Interviewer: The target is UPF0102 protein BD821_101373 from Clostridium.

Target sequence: MRSQKKALGYHGESLALNHLLLQGYDIIETNFLCKLGEIDIIARDDKYICFIEVKTRYGSHVCTALESITYSKTQKIKRVAKFYIQQNNLHKNFFRFDAIEILLNQYSTPKINLIKDAFRL

Starting nanobody sequence: EVQLVESGGGVVQPGGSLRLSCAASGFTISDYYLYWYRQAAGIERELIAAISTSGLTAYVDSVKGRFTISRDNSENTMYLQMNSLRAEDTGLYYCATKRFGSREPALEYWGQGTLVTVSS

Predicted starting complex, target first:
Amino acid sequence: MRSQKKALGYHGESLALNHLLLQGYDIIETNFLCKLGEIDIIARDDKYICFIEVKTRYGSHVCTALESITYSKTQKIKRVAKFYIQQNNLHKNFFRFDAIEILLNQYSTPKINLIKDAFRL
Amino acid sequence: EVQLVESGGGVVQPGGSLRLSCAASGFTISDYYLYWYRQAAGIERELIAAISTSGLTAYVDSVKGRFTISRDNSENTMYLQMNSLRAEDTGLYYCATKRFGSREPALEYWGQGTLVTVSS
Repeated sequence: MRSQKKALGYHGESLALNHLLLQGYDIIETNFLCKLGEIDIIARDDKYICFIEVKTRYGSHVCTALESITYSKTQKIKRVAKFYIQQNNLHKNFFRFDAIEILLNQYSTPKINLIKDAFRL
Repeated sequence: EVQLVESGGGVVQPGGSLRLSCAASGFTISDYYLYWYRQAAGIERELIAAISTSGLTAYVDSVKGRFTISRDNSENTMYLQMNSLRAEDTGLYYCATKRFGSREPALEYWGQGTLVTVSS
């Protein structure tokens, strides 16, 4: 049996990519994986190289994307980002961490909330 | 000299298809993101489709599933395949490039547009 959570995640990431392209982001890489972890989307927004976390939710949950990103998760994302920067010699660039919250609903179109600079450091 | 030239517009019945072309000269499209916009009479120009340098595509909801943007870097041309056309698709269709990266020259070029008319 396939995981419904995994299928929901793939749908959410597809919606996120569509939204980012329409917002003028230059998609660099998707689903970057290394031994330290994973980053969902790496993209350029103007001068920033952005490390982007996609959170997909179903129903009418009131929790925001910021509330669902734990300190432990942010530390992991930062470690993976540092590895990516080092691997690609990007040290002289500007960096940002963004989040996309996608709210899926049975009776309405998905609501997509892009949060630039969702966490610092 | 930089130019974008759209072609392929015309009159078509609802449910029909058209393929638009956007030929670029004066620059190489391989390093640029490409866009299709449309403008109905009396309405602001709207973005409807985008394609990245690596071929990732994006569409607004009103055309998703019916329109397909593509690029052919060897011919320096991009395309918009338009299927299942509706009356509300009537308008002037423009191709454009968009500024990317802090170190590249800004290239915001527009064609003159190609007219698509969907009428019964």

All structures and binding effects here are computed rather than measured, and may be mistaken.

The first candidate carries A58V in the binder's CDR2 loop. What happens?

Designer: Computed binding goes down sharply. The binder's A58 nestles against N18, L21 and L22 on a target helix, whereas the valine version has no reliably predicted placement. Valine adds two methyl groups close to the backbone, so a lack of room is a plausible cause.

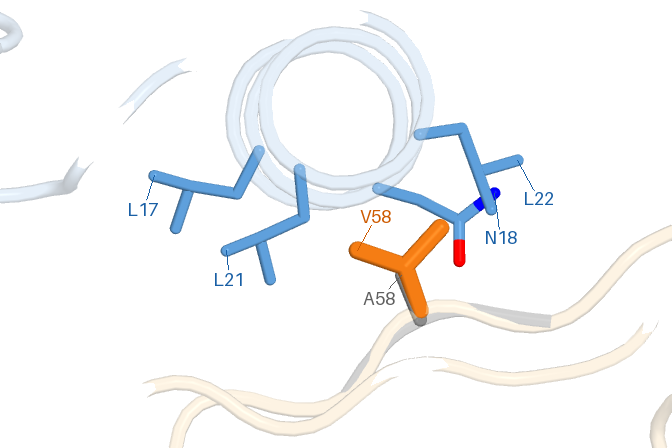
A58V is shown with the old side chain in gray, the new one in orange, and target residues L17, N18, L21 and L22 in blue. Here and below, any dashes link polar atoms that lie close in one sampled model; some don't hold up in repeat predictions, and the text doesn't count them.

Interviewer: What about A58K together with Y35F in CDR1?

Designer: Computed binding falls far below that of the starting design. The binder's Y35 only grazes target L21 and G24, and phenylalanine removes its hydroxyl. Lysine puts a long, charged chain where alanine meets the target's leucines. No dependable complex emerges, and either swap could be responsible.

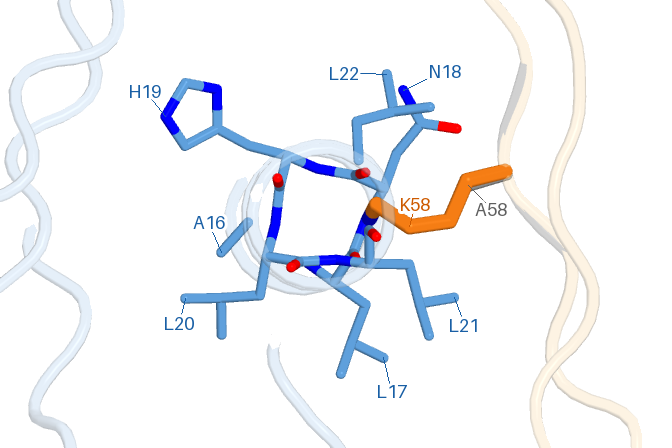
A58K is overlaid on the starting pose near target N18, L21 and L22.

Interviewer: How does the CDR2 pair T57E and A58T fare?

Designer: It sends computed binding steeply down. The binder's T57 lies at the fringe of target N18 and L21, and glutamate adds a negative charge there. Threonine at 58 branches like valine and may crowd the helix, but the pose is uncertain and the two effects cannot be separated.

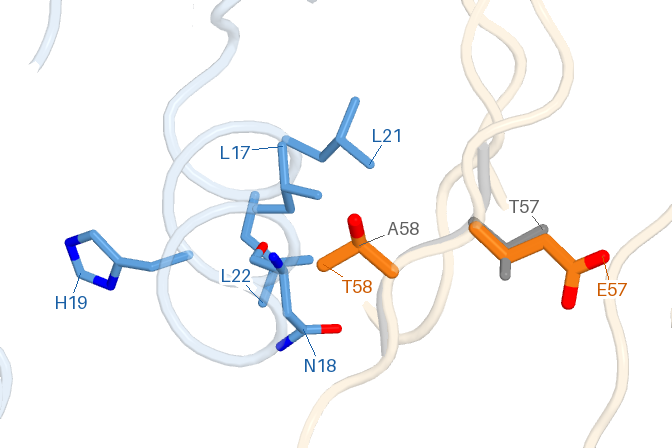
T57E and A58T are overlaid on the starting pose beside target N18, L21 and L22.

Interviewer: In CDR3, what do F100V and S102W do?

Designer: Computed binding again goes down a long way. In the starting design, F100 rests against target D26, while S102 just brushes the target's loop residues D46 and K47. The swaps shrink the first side chain and greatly enlarge the second. With no trustworthy placement for this candidate, the contacts cannot say which matters more.

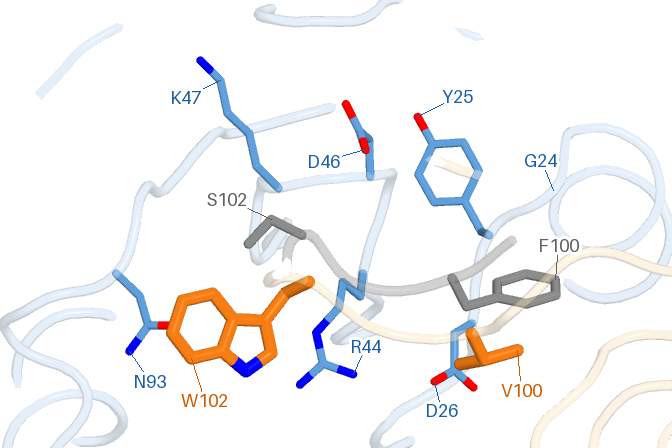
F100V and S102W appear with target residues including D26, D46 and K47.

Interviewer: And F100L alone?

Designer: Computed binding goes down, though less drastically. Leucine keeps the position hydrophobic but gives up the flat ring that lies against target D26, and the pose becomes unreliable. That suggests hydrophobicity alone is not enough here.

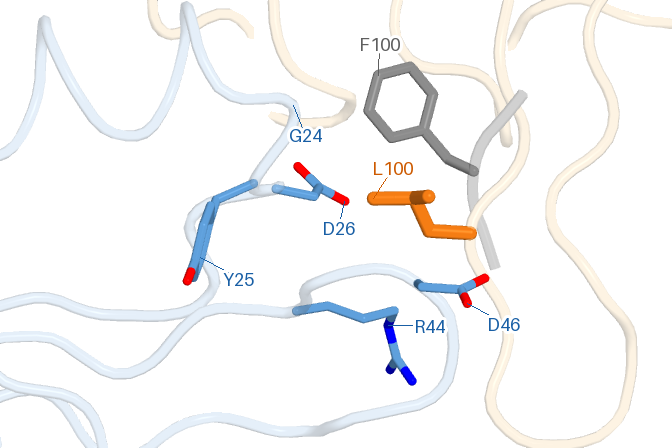
F100L is shown near target G24, Y25, D26, R44 and D46.

Interviewer: Back in CDR2, what does A58Q give?

Designer: A large drop in computed binding. Glutamine could in principle hydrogen-bond to target N18, but it is much longer than the alanine tucked against that residue and the two leucines. No convincing arrangement is predicted, which fits a shortage of space.

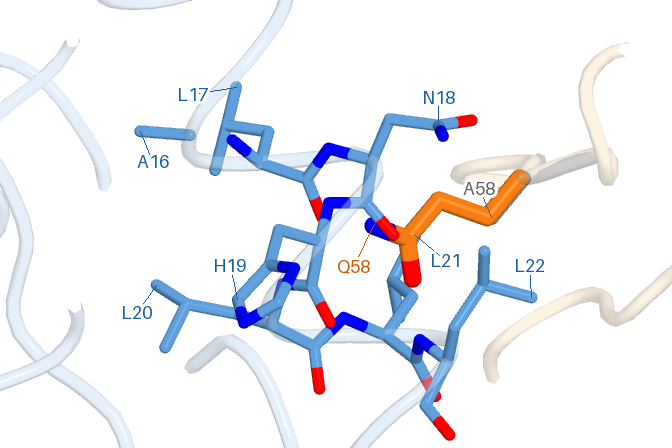
A58Q is overlaid on the starting pose by target N18, L21 and L22.

Interviewer: What about A58I?

Designer: Computed binding goes down heavily here too. Isoleucine would suit target L21 and L22 chemically, yet the binder loses its well-defined pose. Valine, glutamine and isoleucine each do poorly as lone swaps, so I infer that alanine's small size is what counts. The starting sequence remains the best design so far.

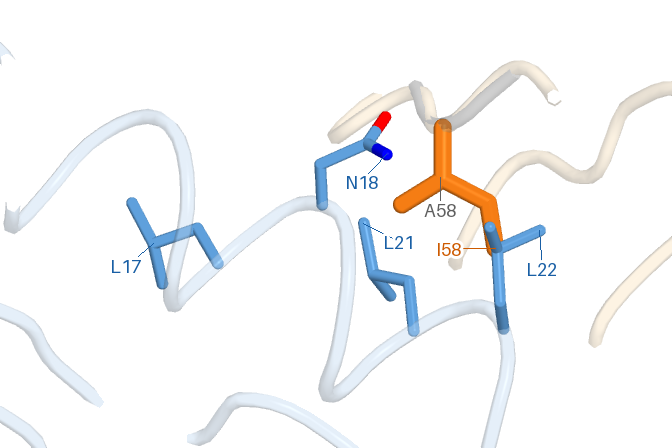
A58I is overlaid on the starting pose with target L17, N18, L21 and L22.

Interviewer: The next candidate combines T57K and F100R. How does it do?

Designer: Computed binding goes up, making this the best design so far, and both swaps carry forward. Like phenylalanine, R100 lies against target D26, but its positive end adds a salt bridge to that aspartate and a hydrogen bond to the backbone of target I27. The binder's G101 also gains a backbone hydrogen bond to D26.

K57 only skims target N18 and L21, as threonine does. The contacts point toward arginine as the source of the gain, although neither swap is tested alone.

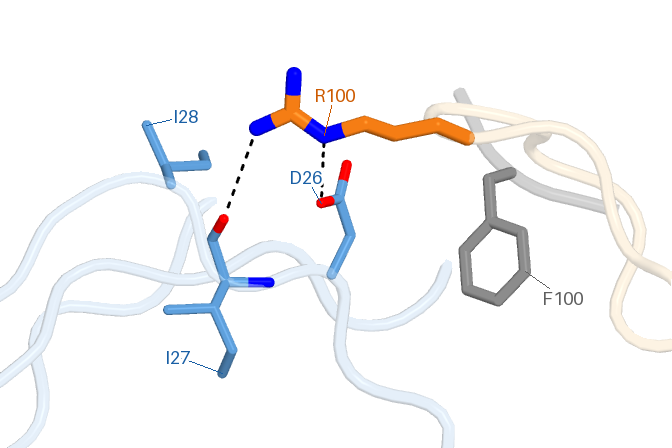
F100R is shown beside target D26, I27 and I28.

Interviewer: From there, what happens with A50G in CDR2 and R100D?

Designer: Computed binding plunges. Aspartate removes the arginine that pairs with target D26 and brings a like charge, so repulsion is a reasonable guess. Glycine also deletes the methyl group with which A50 lightly touches target L21, and makes the backbone more flexible. No clear pose is available to distinguish these explanations.

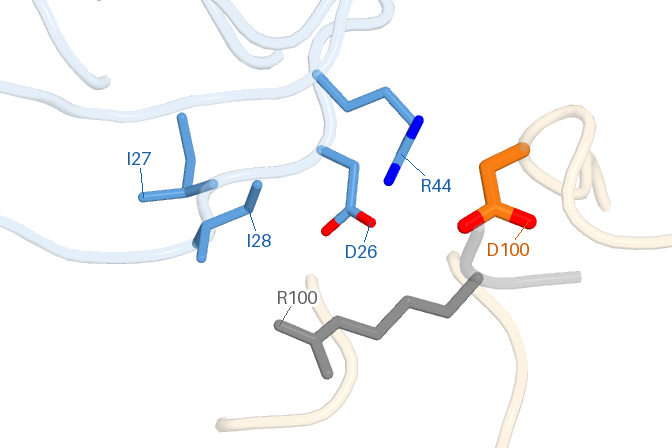
R100D is overlaid on the earlier pose near target D26, I27, I28 and R44.

Interviewer: How about Y33M in CDR1 with R100Y?

Designer: Computed binding goes up, and both swaps join K57 in the best design so far. The old Y33 contacts target L21 and D26, with hydrogen bonds to D26 and the I27 backbone. M33 gives up those bonds and rests against target Y25 and D26.

At binder position 100, arginine's salt bridge and its bond to I27 disappear, as does the bond from neighboring G101. Tyrosine instead hydrogen-bonds to the backbone of target G24 and spreads across G24, D26, R44, D45 and D46. Meanwhile, the binder's T53 comes against D26 and forms hydrogen bonds with it. The broader coverage and the new partner for D26 may outweigh the losses, but the gain belongs to the pair.

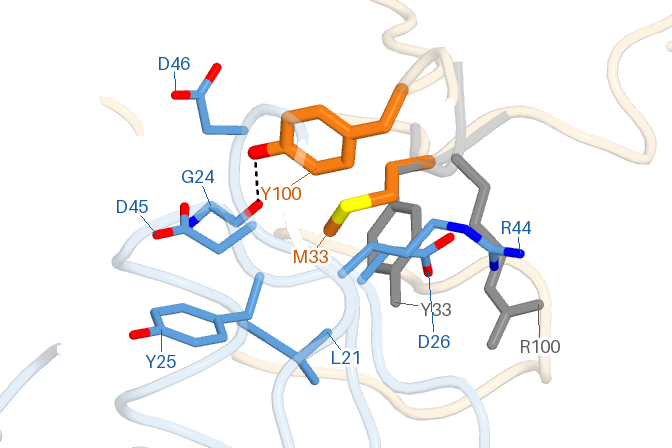
Y33M and R100Y appear with target L21, G24, Y25, D26, R44, D45 and D46.

Interviewer: What does Y59F do in CDR2?

Designer: Computed binding is essentially unchanged, so Y59 stays. Either residue makes a backbone hydrogen bond to target N18, which probably explains why the tyrosine hydroxyl is dispensable. A bond from the binder's S54 to the target's I27 backbone is lost without evident cost.

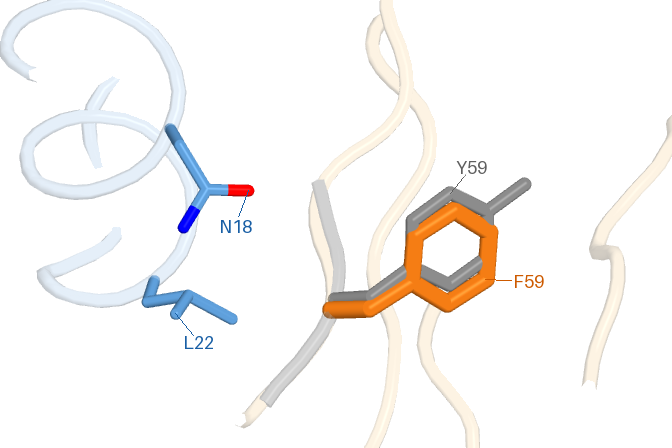
Y59F is shown next to target N18 and L22.

Interviewer: And Y35N in CDR1 with K98E in CDR3?

Designer: That pair takes computed binding far down. The binder's Y35 makes only glancing contact with target L21 and G24, and K98 with G24, so those contacts hardly explain the loss of a credible pose. The original residues might support the binder's loops, or the added negative charge might be unwelcome near target D26.

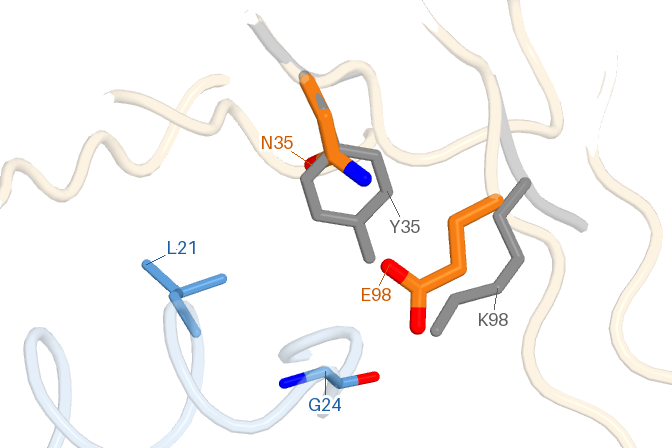
Y35N and K98E are overlaid on the earlier pose by target L21 and G24.

Interviewer: What is the result of T53R in CDR2?

Designer: Computed binding goes up, and R53 becomes part of the best design so far. Threonine touches target D26 and hydrogen-bonds to it. Arginine keeps the contact and replaces those bonds with a salt bridge, while the binder's S54 loses its bond to the target's I27 backbone. This lone swap earns the credit, most likely through charge pairing with the aspartate.

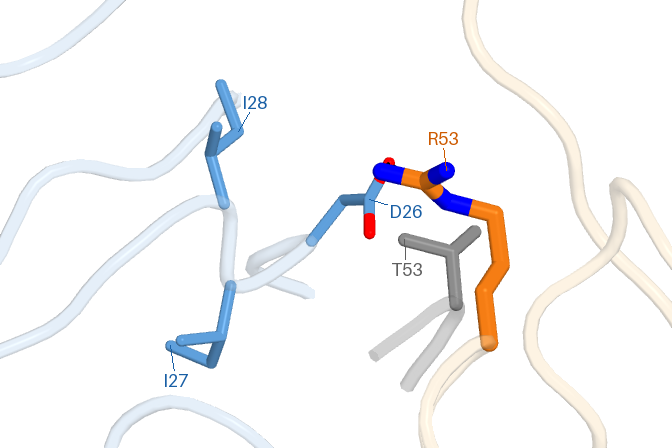
T53R is shown with target D26, I27 and I28.

Interviewer: How does a candidate with M33K and, in CDR2, L56I compare?

Designer: Its computed binding is much lower. M33 now touches only target D26, and lysine keeps that contact while adding a hydrogen bond to the G24 backbone. I56 retains leucine's contact with target I27 and also reaches L21.

Elsewhere, though, the binder's A50 loses its contact with target L21, Y100 loses target D45, and R103 loses a hydrogen bond to the backbone of target K92. The local gains may come at the expense of the wider fit, and neither swap can be singled out.

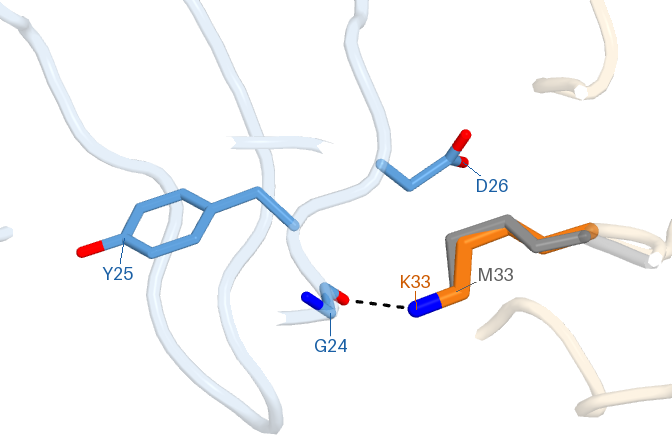
M33K appears beside target G24, Y25 and D26.

Interviewer: What about M33N with R103S in CDR3?

Designer: Computed binding goes down markedly. Asparagine still meets target D26, as methionine does. R103, however, bonds to the target's K92 backbone and leans against F94, whereas the short serine makes no lasting contact. Losing that reach is a likely contributor, though a cost from M33N cannot be excluded.

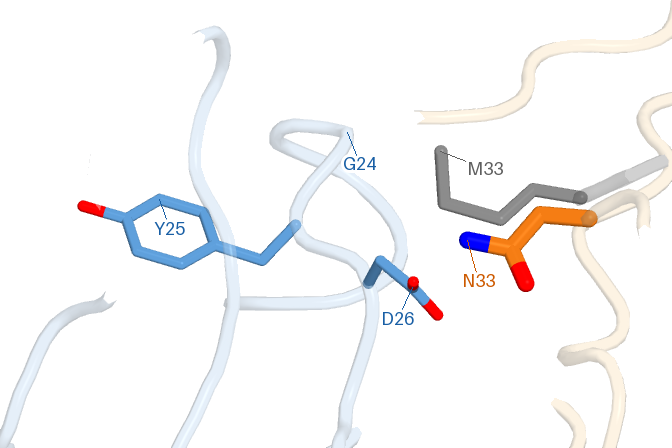
M33N is shown near target G24, Y25 and D26.

Interviewer: And Y100L?

Designer: There is a steep fall in computed binding, so tyrosine stays. Y100 hydrogen-bonds to the target's G24 backbone and covers D26, R44, D45 and D46, while the leucine candidate has no settled pose. Leucine lacks both the broad ring and the hydroxyl, and its earlier loss to phenylalanine suggests that shape is part of the problem.

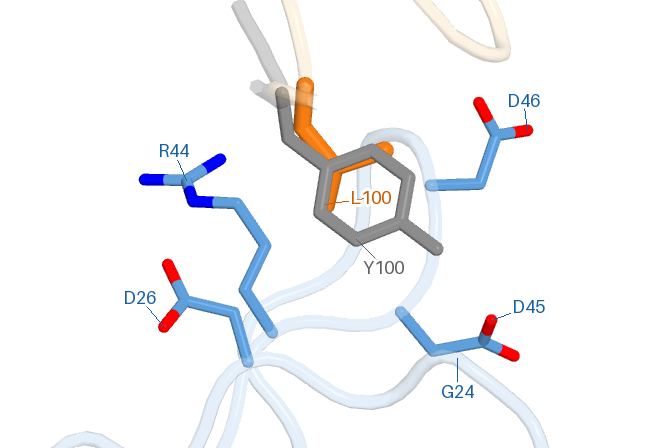
Y100L is overlaid on the earlier pose among target G24, D26, R44, D45 and D46.

Interviewer: Which design comes out best overall?

Designer: The one carrying Y33M, T53R, T57K and F100Y relative to the start. Its computed binding is far higher, and its interface is predicted with confidence.

Final sequence: EVQLVESGGGVVQPGGSLRLSCAASGFTISDYMLYWYRQAAGIERELIAAISRSGLKAYVDSVKGRFTISRDNSENTMYLQMNSLRAEDTGLYYCATKRYGSREPALEYWGQGTLVTVSS

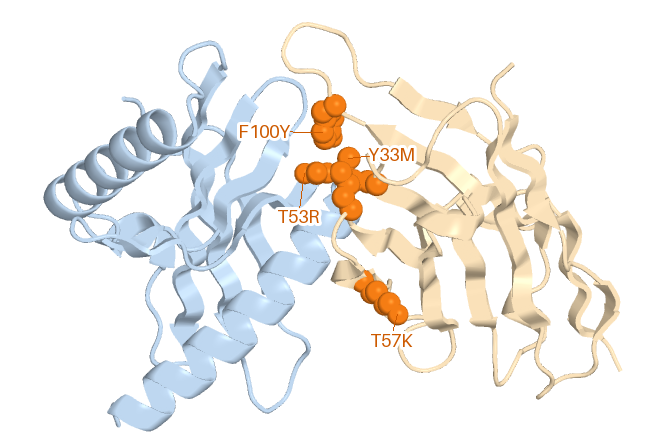
The whole final complex shows the target in pale blue and the binder in pale orange, with side chains that differ from the start as orange spheres.

Interviewer: What does this target want from a binder?

Designer: The predictions favor surrounding target D26, with arginine at binder position 53 for a salt bridge, methionine at 33 alongside, and tyrosine at 100 reaching the target's G24 backbone and R44 to D46. They also favor keeping the long R103, which extends to target K92 and F94.

Against the target helix, the preferred side chains are nonpolar: the binder's framework L47 on L22, A50 on L21, and especially the small A58 against N18, L21 and L22. Nearby, the binder's L56 covers target I27, and position 59 bonds to N18 with either tyrosine or phenylalanine.

The clearest things to avoid are larger side chains at 58 and leucine at 100. Acidic residues at 98 or 100, lysine or asparagine at 33, and replacing Y35 or R103 also look unfavorable, though that evidence comes only from paired swaps.